Engineer: The target is a FabZ family 3-hydroxyacyl-ACP dehydratase from Burkholderiales.

Target sequence: MNFDAAHILHVMPQRYPMLLIDRFEALPDPERGLAFKNITLNEPCYQHVQGTPVADEMLAYPLALLLESFGQGVGLLLSQQGFLAQTQEQWAVVFGEFIGVEVKGGAYPGDRLRHEIKLDLVSATMAVASGETRVGERSIVSYRSVKVFRVPHATLVRELSDA

Starting minibinder: MSKEDKLKVLAKTMEMYQLQNRINRLQARYDADPSDEIAAAIQAKKDRMNELIGEIDELQEQDLEENGEITPWAALGPVPDDEDDL

Predicted starting complex, target first:
């Protein structure tokens, strides 16, 4: 089952310029999913790239956004488990630990990120995922174990305020 | 990555999502009543977001160089909202 843009907007809280998934494809295995992000020259991260020649490294899609995009794909897959459902208490989803993240390459304008995601464990407040990001046939990032937590907003604010 | 660095990445990511919320509120105001002041405020928040991306990248690249793998960072869904638009 594929999610169109309207469905992604319905289930995901992120919006422009932090919505980094264009398409999601459910697989027969409900613990697996595919999420996609097209990288264009019109991305906000490229807004100040000027002049010619432009160095290749200036056009690399930022690792922070690539990893965030993978996390949003995990979030979409988790939405099918009810993990993102809000209650009367407001909460955030926090990626607490990434183990075995290996960066093998990068992505550039014209590329499509393909996040291949597997949920290894899902509980009421925590999930563990693994996966891989590909561009075409190239594996550019692999993720051995990604821990995801639901955290009340009050707890998150307190942790960031404590010194 | 140290606990302090993890908290920095979390805080910067939270600020990025707060900027998202501010941009969207300002865009709604602009759509209703366009002005150069609102357009400039939107652009300033986009500029700050790009700055935060670079700061997070730097922390993650340092961790990769020191540890050979990227250690944990925080990526967030809905965050506590900040009511300040400008």
């Amino acid at each position: 089952m594929n999610f169109d843009a309207a469905h992604i907007l319905h289930v995901m809280p992120q919006r422009y310029p932090m919505l980094l998934i264009d398409r999601f494809e459910a697989l027969p295995d409900p613990e697996r999913g595919l999420a996609f992000k097209n990288i264009t020259l019109n991305e906000p991260c490229y807004q100040h790239v000027q002049g010619t020649p432009v160095a290749d490294e200036m056009l690399a899609y930022p690792l922070a956004l690539l990893l965030e995009s993978f996390g949003q794909g995990v979030g979409l897959l988790l939405s099918q488990q009810g993990f993102l459902a809000q209650t009367q208490e407001q909460w955030a989803v926090v990626f607490g630990e990434f183990i075995g993240v290996e960066v093998k390459g990068g992505a550039y304008p014209g590329d499509r990120l393909r996040h291949e995601i597997k949920l290894d464990l899902v509980s009421a407040t925590m999930a563990v995922a693994s996966g891989e990001t590909r561009v075409g046939e190239r594996s550019i990032v692999s993720y051995r174990s990604v821990k995801v937590f639901r955290v009340p907003h009050a707890t998150l604010v307190r942790e960031l305020s404590d010194a | 990555m140290s606990k302090e660095d993890k908290l920095k990445v979390l805080a910067k990511t939270m600020e990025m999502y707060q900027l998202q919320n501010r941009i969207n509120r300002l865009q709604a105001r602009y759509d209703a009543d366009p002005s150069d002041e609102i357009a400039a405020a939107i652009q300033a928040k986009k500029d700050r977001m790009n700055e935060l991306i670079g700061e997070i990248d730097e922390l993650q690249e340092q961790d990769l160089e020191e540890n050979g793998e990227i250690t944990p960072w925080a990526a967030l869904g809905p965050v506590p909202d900040d009511e300040d638009d400008l």

Analyst: All structures and binding effects discussed here are computed predictions, not laboratory measurements.

Engineer: The first design is K3E, in the binder's first helix. What happens?

Analyst: Predicted affinity is much lower. Binder Lys3 has no steady target contact, and the glutamate version cannot be placed with confidence, so the contacts don't explain the drop. We keep the starting design.

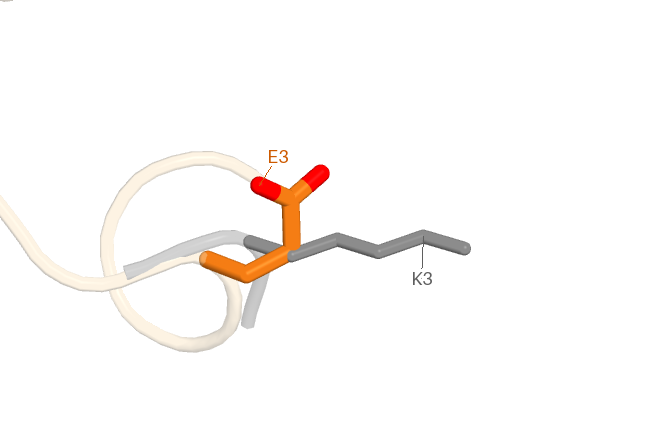
K3E, with no target residue near enough to draw; close-ups show the old side chain in gray, the new in orange and target residues in blue. Each close-up shows one of several predicted models, with close polar atoms joined by dashes; the text follows the consensus of the predictions, so the two can differ.

Engineer: What about M14E, further along that helix?

Analyst: It also makes predicted affinity far lower. Binder Met14 rests against target Leu156 and Leu160, while glutamate reaches only Leu160, and binder Pro78 loses its backbone hydrogen bond to target His153. A charge probably suits this greasy patch poorly, so methionine stays.

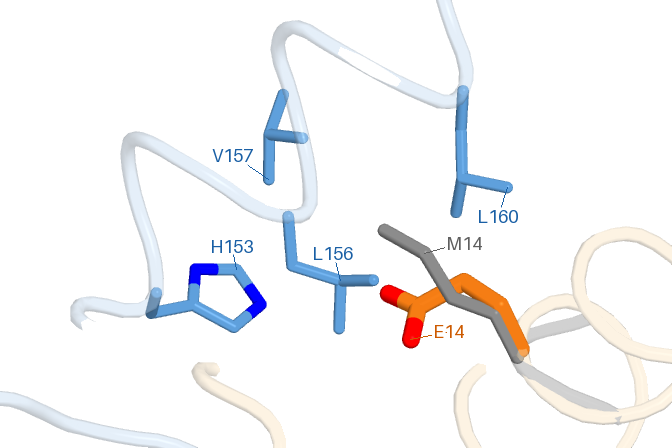
M14E beside target His153, Leu156, Val157 and Leu160.

Engineer: And A75G, in the binder's strand?

Analyst: Predicted affinity is much lower, with no reliable pose. Binder Ala75 only grazes target Glu68, Val93 and Val94. Glycine may make the strand too flexible, though that is an inference. We drop it.

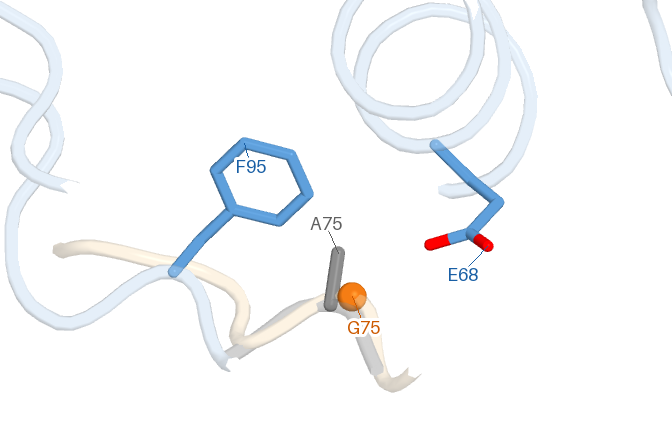
A75G near target Glu68 and Phe95.

Engineer: How does W73Y fare in the same strand?

Analyst: The predicted affinity is far lower, and the binder's placement is again uncertain. Binder Trp73 makes only light contact with target Glu68, Phe95 and Gly96, which hardly accounts for the loss. The start remains the working design.

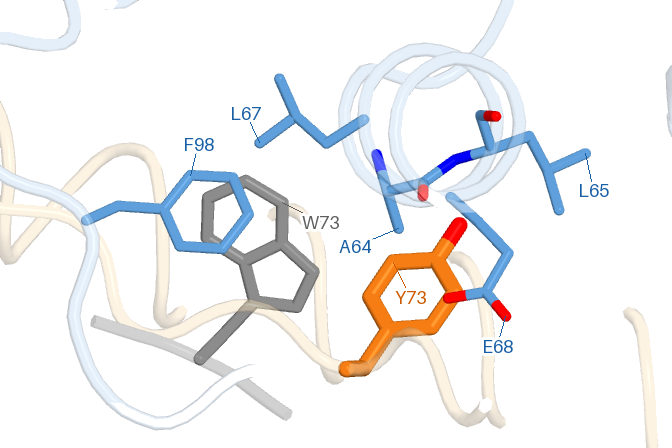
W73Y laid onto the earlier design's pose, with target Ala64, Leu65, Leu67, Glu68 and Phe98.

Engineer: What does M49W+A75P do?

Analyst: It gives much higher predicted affinity and becomes the working design. In the second helix, binder Met49 lies against target Pro17 and Met18. Tryptophan's broad ring keeps these and adds Pro44, Cys45 and Leu65. Binder Pro75 still makes only glancing contact, but may stiffen the strand.

Elsewhere, binder Glu69 gains a salt bridge to target Arg144 and binder Ile70 pairs its backbone with target Val101, while binder Lys46 loses its hydrogen bond to target Tyr16. The changes come together, so neither can take the credit alone.

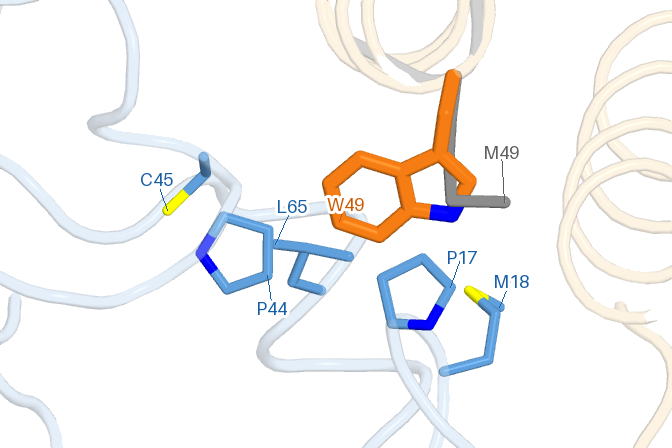
M49W among target Pro17, Met18, Pro44, Cys45 and Leu65.

Engineer: On top of that, Q20M in the first helix?

Analyst: Predicted affinity is higher, and we carry it forward. Binder Gln20 sits against target Gln14, Arg15, Pro17 and Met18 and hydrogen-bonds to the Arg15 backbone. Methionine gives up that bond but touches the same residues, suggesting that nonpolar packing is worth more here. Nearby, binder Tyr17 trades a hydrogen bond to target Gln72 for one to Gln14.

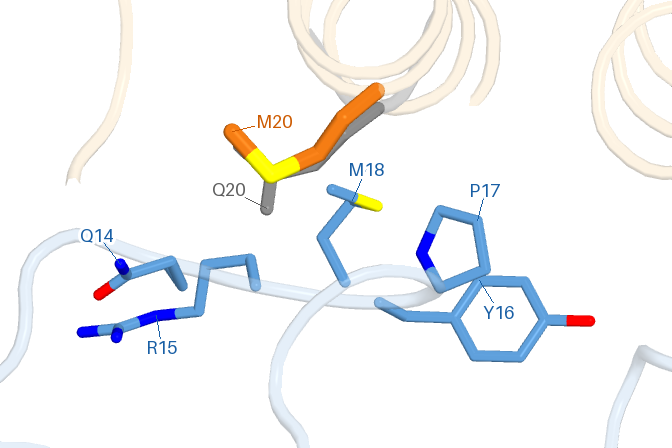
Q20M against target Gln14, Arg15, Tyr16, Pro17 and Met18.

Engineer: How about L64M+E69R, in the second helix and the following loop?

Analyst: That pair has lower predicted affinity, so we leave it out. Binder Leu64 contacts target Leu63 and Val103, whereas methionine just brushes Val103. Binder Glu69 rests on target Gly100 and pairs with Arg144, but arginine finds no steady partner, and the pose shifts. Reversing the charge near Arg144 is a plausible cause, though the two effects can't be separated.

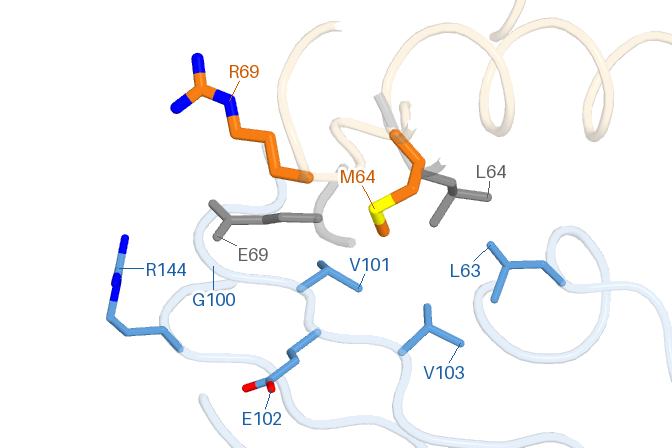
L64M+E69R with target Leu63, Gly100, Val101, Glu102, Val103 and Arg144.

Engineer: What comes of Q60F in the second helix?

Analyst: Higher predicted affinity, so it joins the working design. Binder Gln60 scarcely reaches target Leu63, while phenylalanine settles against Leu63, Ala64 and Leu67. Covering this nonpolar patch likely outweighs the costs: binder Leu64 loses target Leu63, and binder Glu69 moves near the like charge of target Glu102.

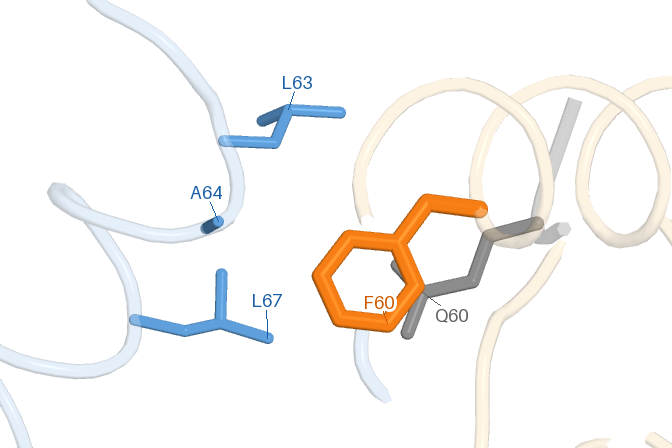
Q60F beside target Leu63, Ala64 and Leu67.

Engineer: And I53W+A74I, in the second helix and the strand?

Analyst: Predicted affinity is about the same. Binder Trp53 keeps isoleucine's contacts with target Pro62 and Leu65 and adds Cys45. Binder Ile74 retains alanine's backbone bond to target Gly96 and adds packing against Leu67, Glu68 and Phe98. Losses elsewhere, such as binder Leu10 leaving target Phe95, may offset this. Neither change is kept.

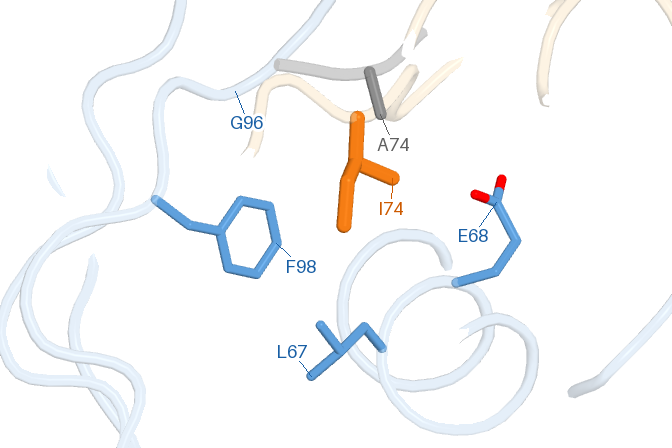
A74I with target Leu67, Glu68, Gly96 and Phe98.

Engineer: Does I56L make a difference in the second helix?

Analyst: Predicted affinity is essentially unchanged. Both side chains are nonpolar, equal in size and in contact with target Ala64, so their branching seems unimportant. The binder keeps Ile56.

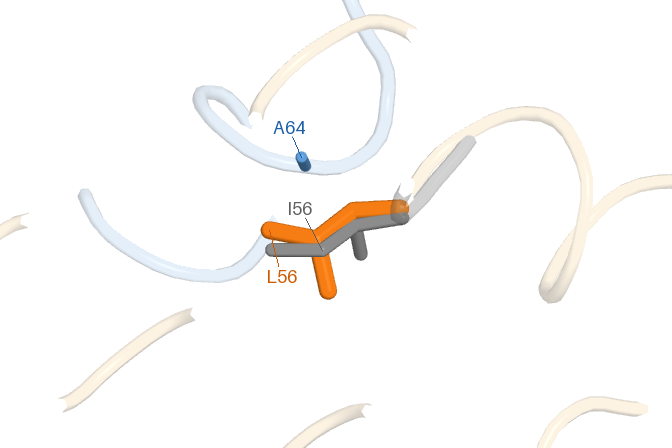
I56L next to target Ala64.

Engineer: And the same swap in the first helix, I23L?

Analyst: Again, predicted affinity holds level. Leucine covers target Pro17 as binder Ile23 does, and the working design stands.

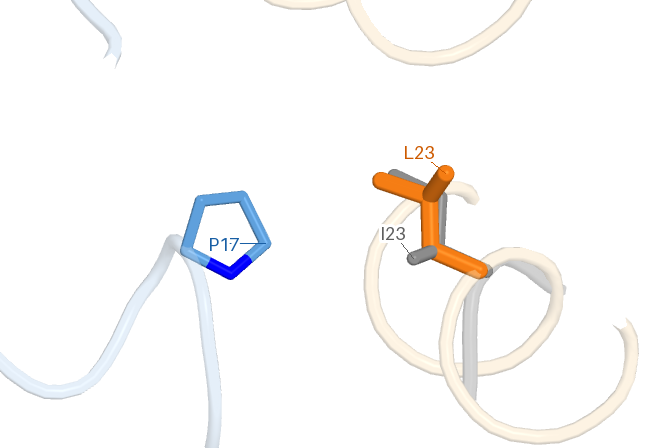
I23L next to target Pro17.

Engineer: What about I70Q, in the loop before the strand?

Analyst: Predicted affinity is much lower. Binder Ile70 leans on target Val101 and pairs with its backbone. Glutamine loses both interactions and bonds to the target Phe98 backbone instead, while binder Leu7 and Ala11 come off target Leu160. The nonpolar side chain probably holds this loop in register, and we retain it.

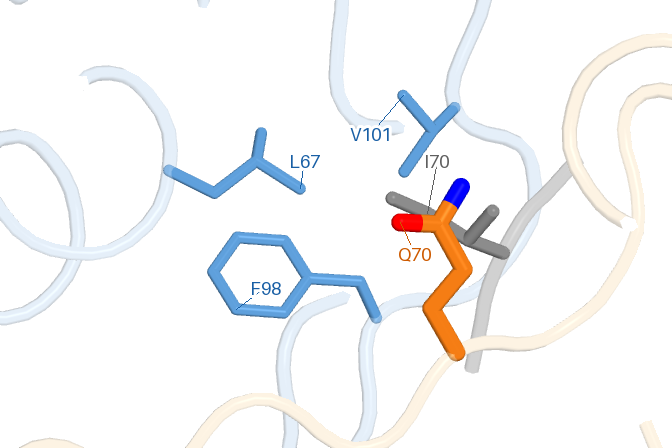
I70Q with the old binder laid onto the new pose, near target Leu67, Phe98 and Val101.

Engineer: How does N50G do in the second helix?

Analyst: It leaves predicted affinity roughly where it was. Binder Asn50 hydrogen-bonds to the target Pro44 backbone, and glycine makes no steady contact. New contacts, including binder Trp49 with target Cys45, may compensate. We don't adopt it.

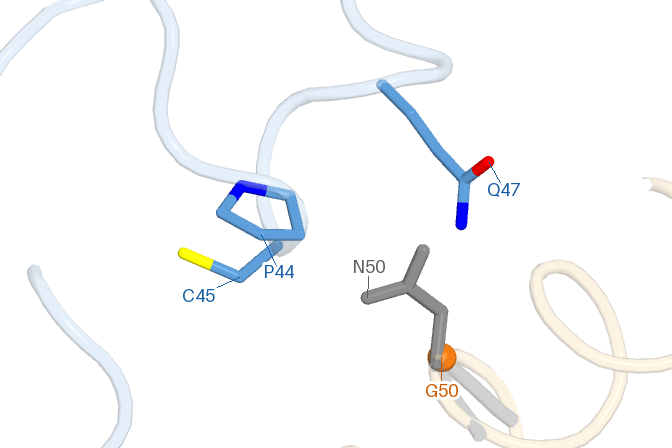
N50G near target Pro44, Cys45 and Gln47.

Engineer: And D47S, a turn earlier?

Analyst: There is little change in predicted affinity. Binder Asp47 hydrogen-bonds to target Gln47 and His48, while serine only skims Gln47. Those bonds appear to add little, perhaps because water can replace them. Aspartate stays.

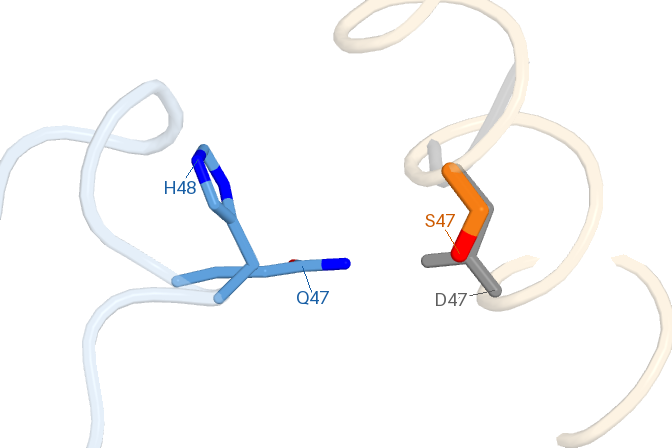
D47S with target Gln47 and His48.

Engineer: What happens with D57N in that helix?

Analyst: Far lower predicted affinity, so it is set aside. Binder Asp57 lies against target Pro62 and Leu63 and hydrogen-bonds to the backbone of Leu63 and Ala64. Asparagine keeps only the Ala64 bond, and binder Leu7 and Ala11 lose target Leu160. A carboxylate is well suited to capping backbone NH groups at the start of a target helix, which a neutral amide likely does less well.

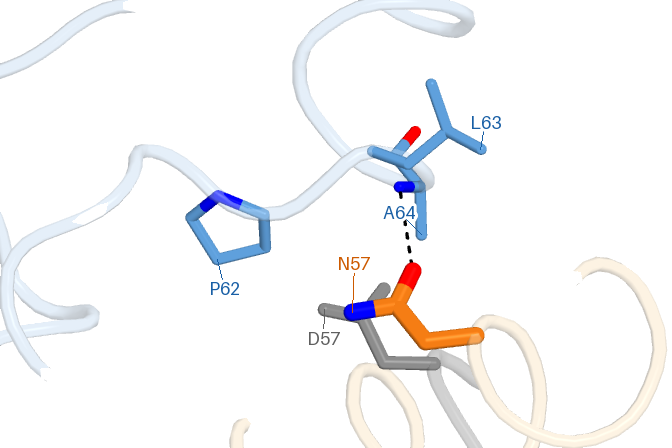
D57N beside target Pro62, Leu63 and Ala64.

Engineer: And L7V+A74L, in the first helix and the strand?

Analyst: Predicted affinity comes out much the same, and the pair is not kept. Binder Val7 touches target Leu160 and Ala163, as leucine does. Binder Leu74 preserves the backbone bond to target Gly96 and adds Leu67 and Phe98, while binder Val79 loses target Val93. As in the design with A74I, extra bulk here comes with no net gain, although both involve a second change.

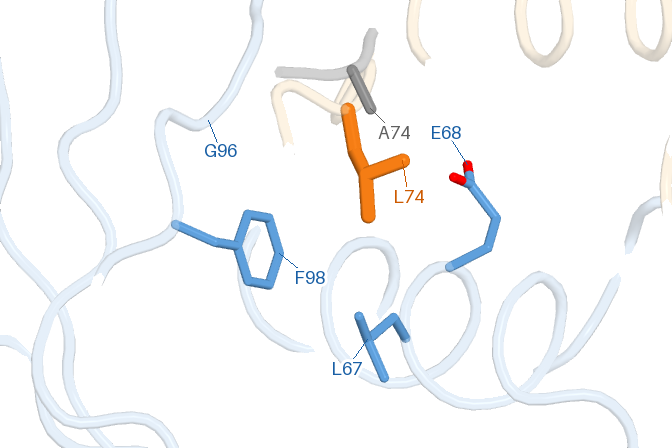
A74L with target Leu67, Glu68, Gly96 and Phe98.

Engineer: Which design is best overall?

Analyst: The one carrying Q20M+M49W+Q60F+A75P, with a confidently modelled interface and much higher predicted affinity than the start.

Final sequence: MSKEDKLKVLAKTMEMYQLMNRINRLQARYDADPSDEIAAAIQAKKDRWNELIGEIDELFEQDLEENGEITPWAPLGPVPDDEDDL

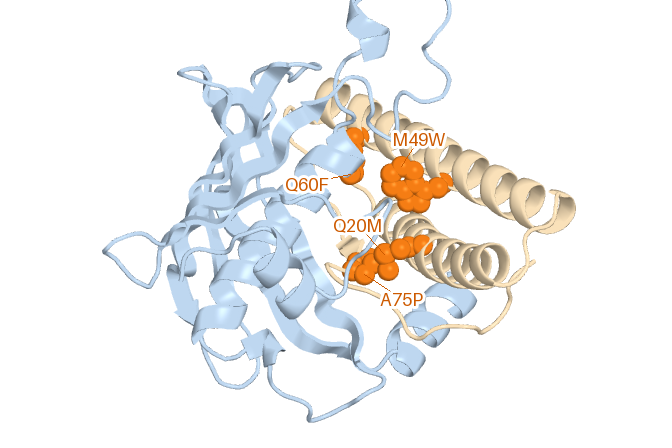
The final complex, with the target pale blue, the binder pale orange and side chains that differ from the start as orange spheres.

Engineer: So what does this target want from a binder?

Analyst: The predictions favor nonpolar side chains on its nonpolar patches: binder Met20 and Trp49 around target Pro17 and Met18, binder Phe60 over target Leu63, Ala64 and Leu67, binder Met14 on target Leu156 and Leu160, and binder Ile70 on target Val101. The support for Trp49 is shared with Pro75, in the stretch of binder that pairs with the backbone of target Val94, Gly96 and Phe98.

Among polar contacts, they favor binder Asp57 against the backbone of target Leu63 and Ala64, and more tentatively binder Glu69 opposite target Arg144. The hydrogen bonds from binder Asp47 and Asn50 look dispensable, and leucine serves as well as isoleucine at binder positions 23 and 56.

On the binder, the predictions argue against a charge at 14, a polar side chain at 70, a neutral amide at 57 and glycine at 75. K3E and W73Y are also best avoided, even though the contacts don't show why.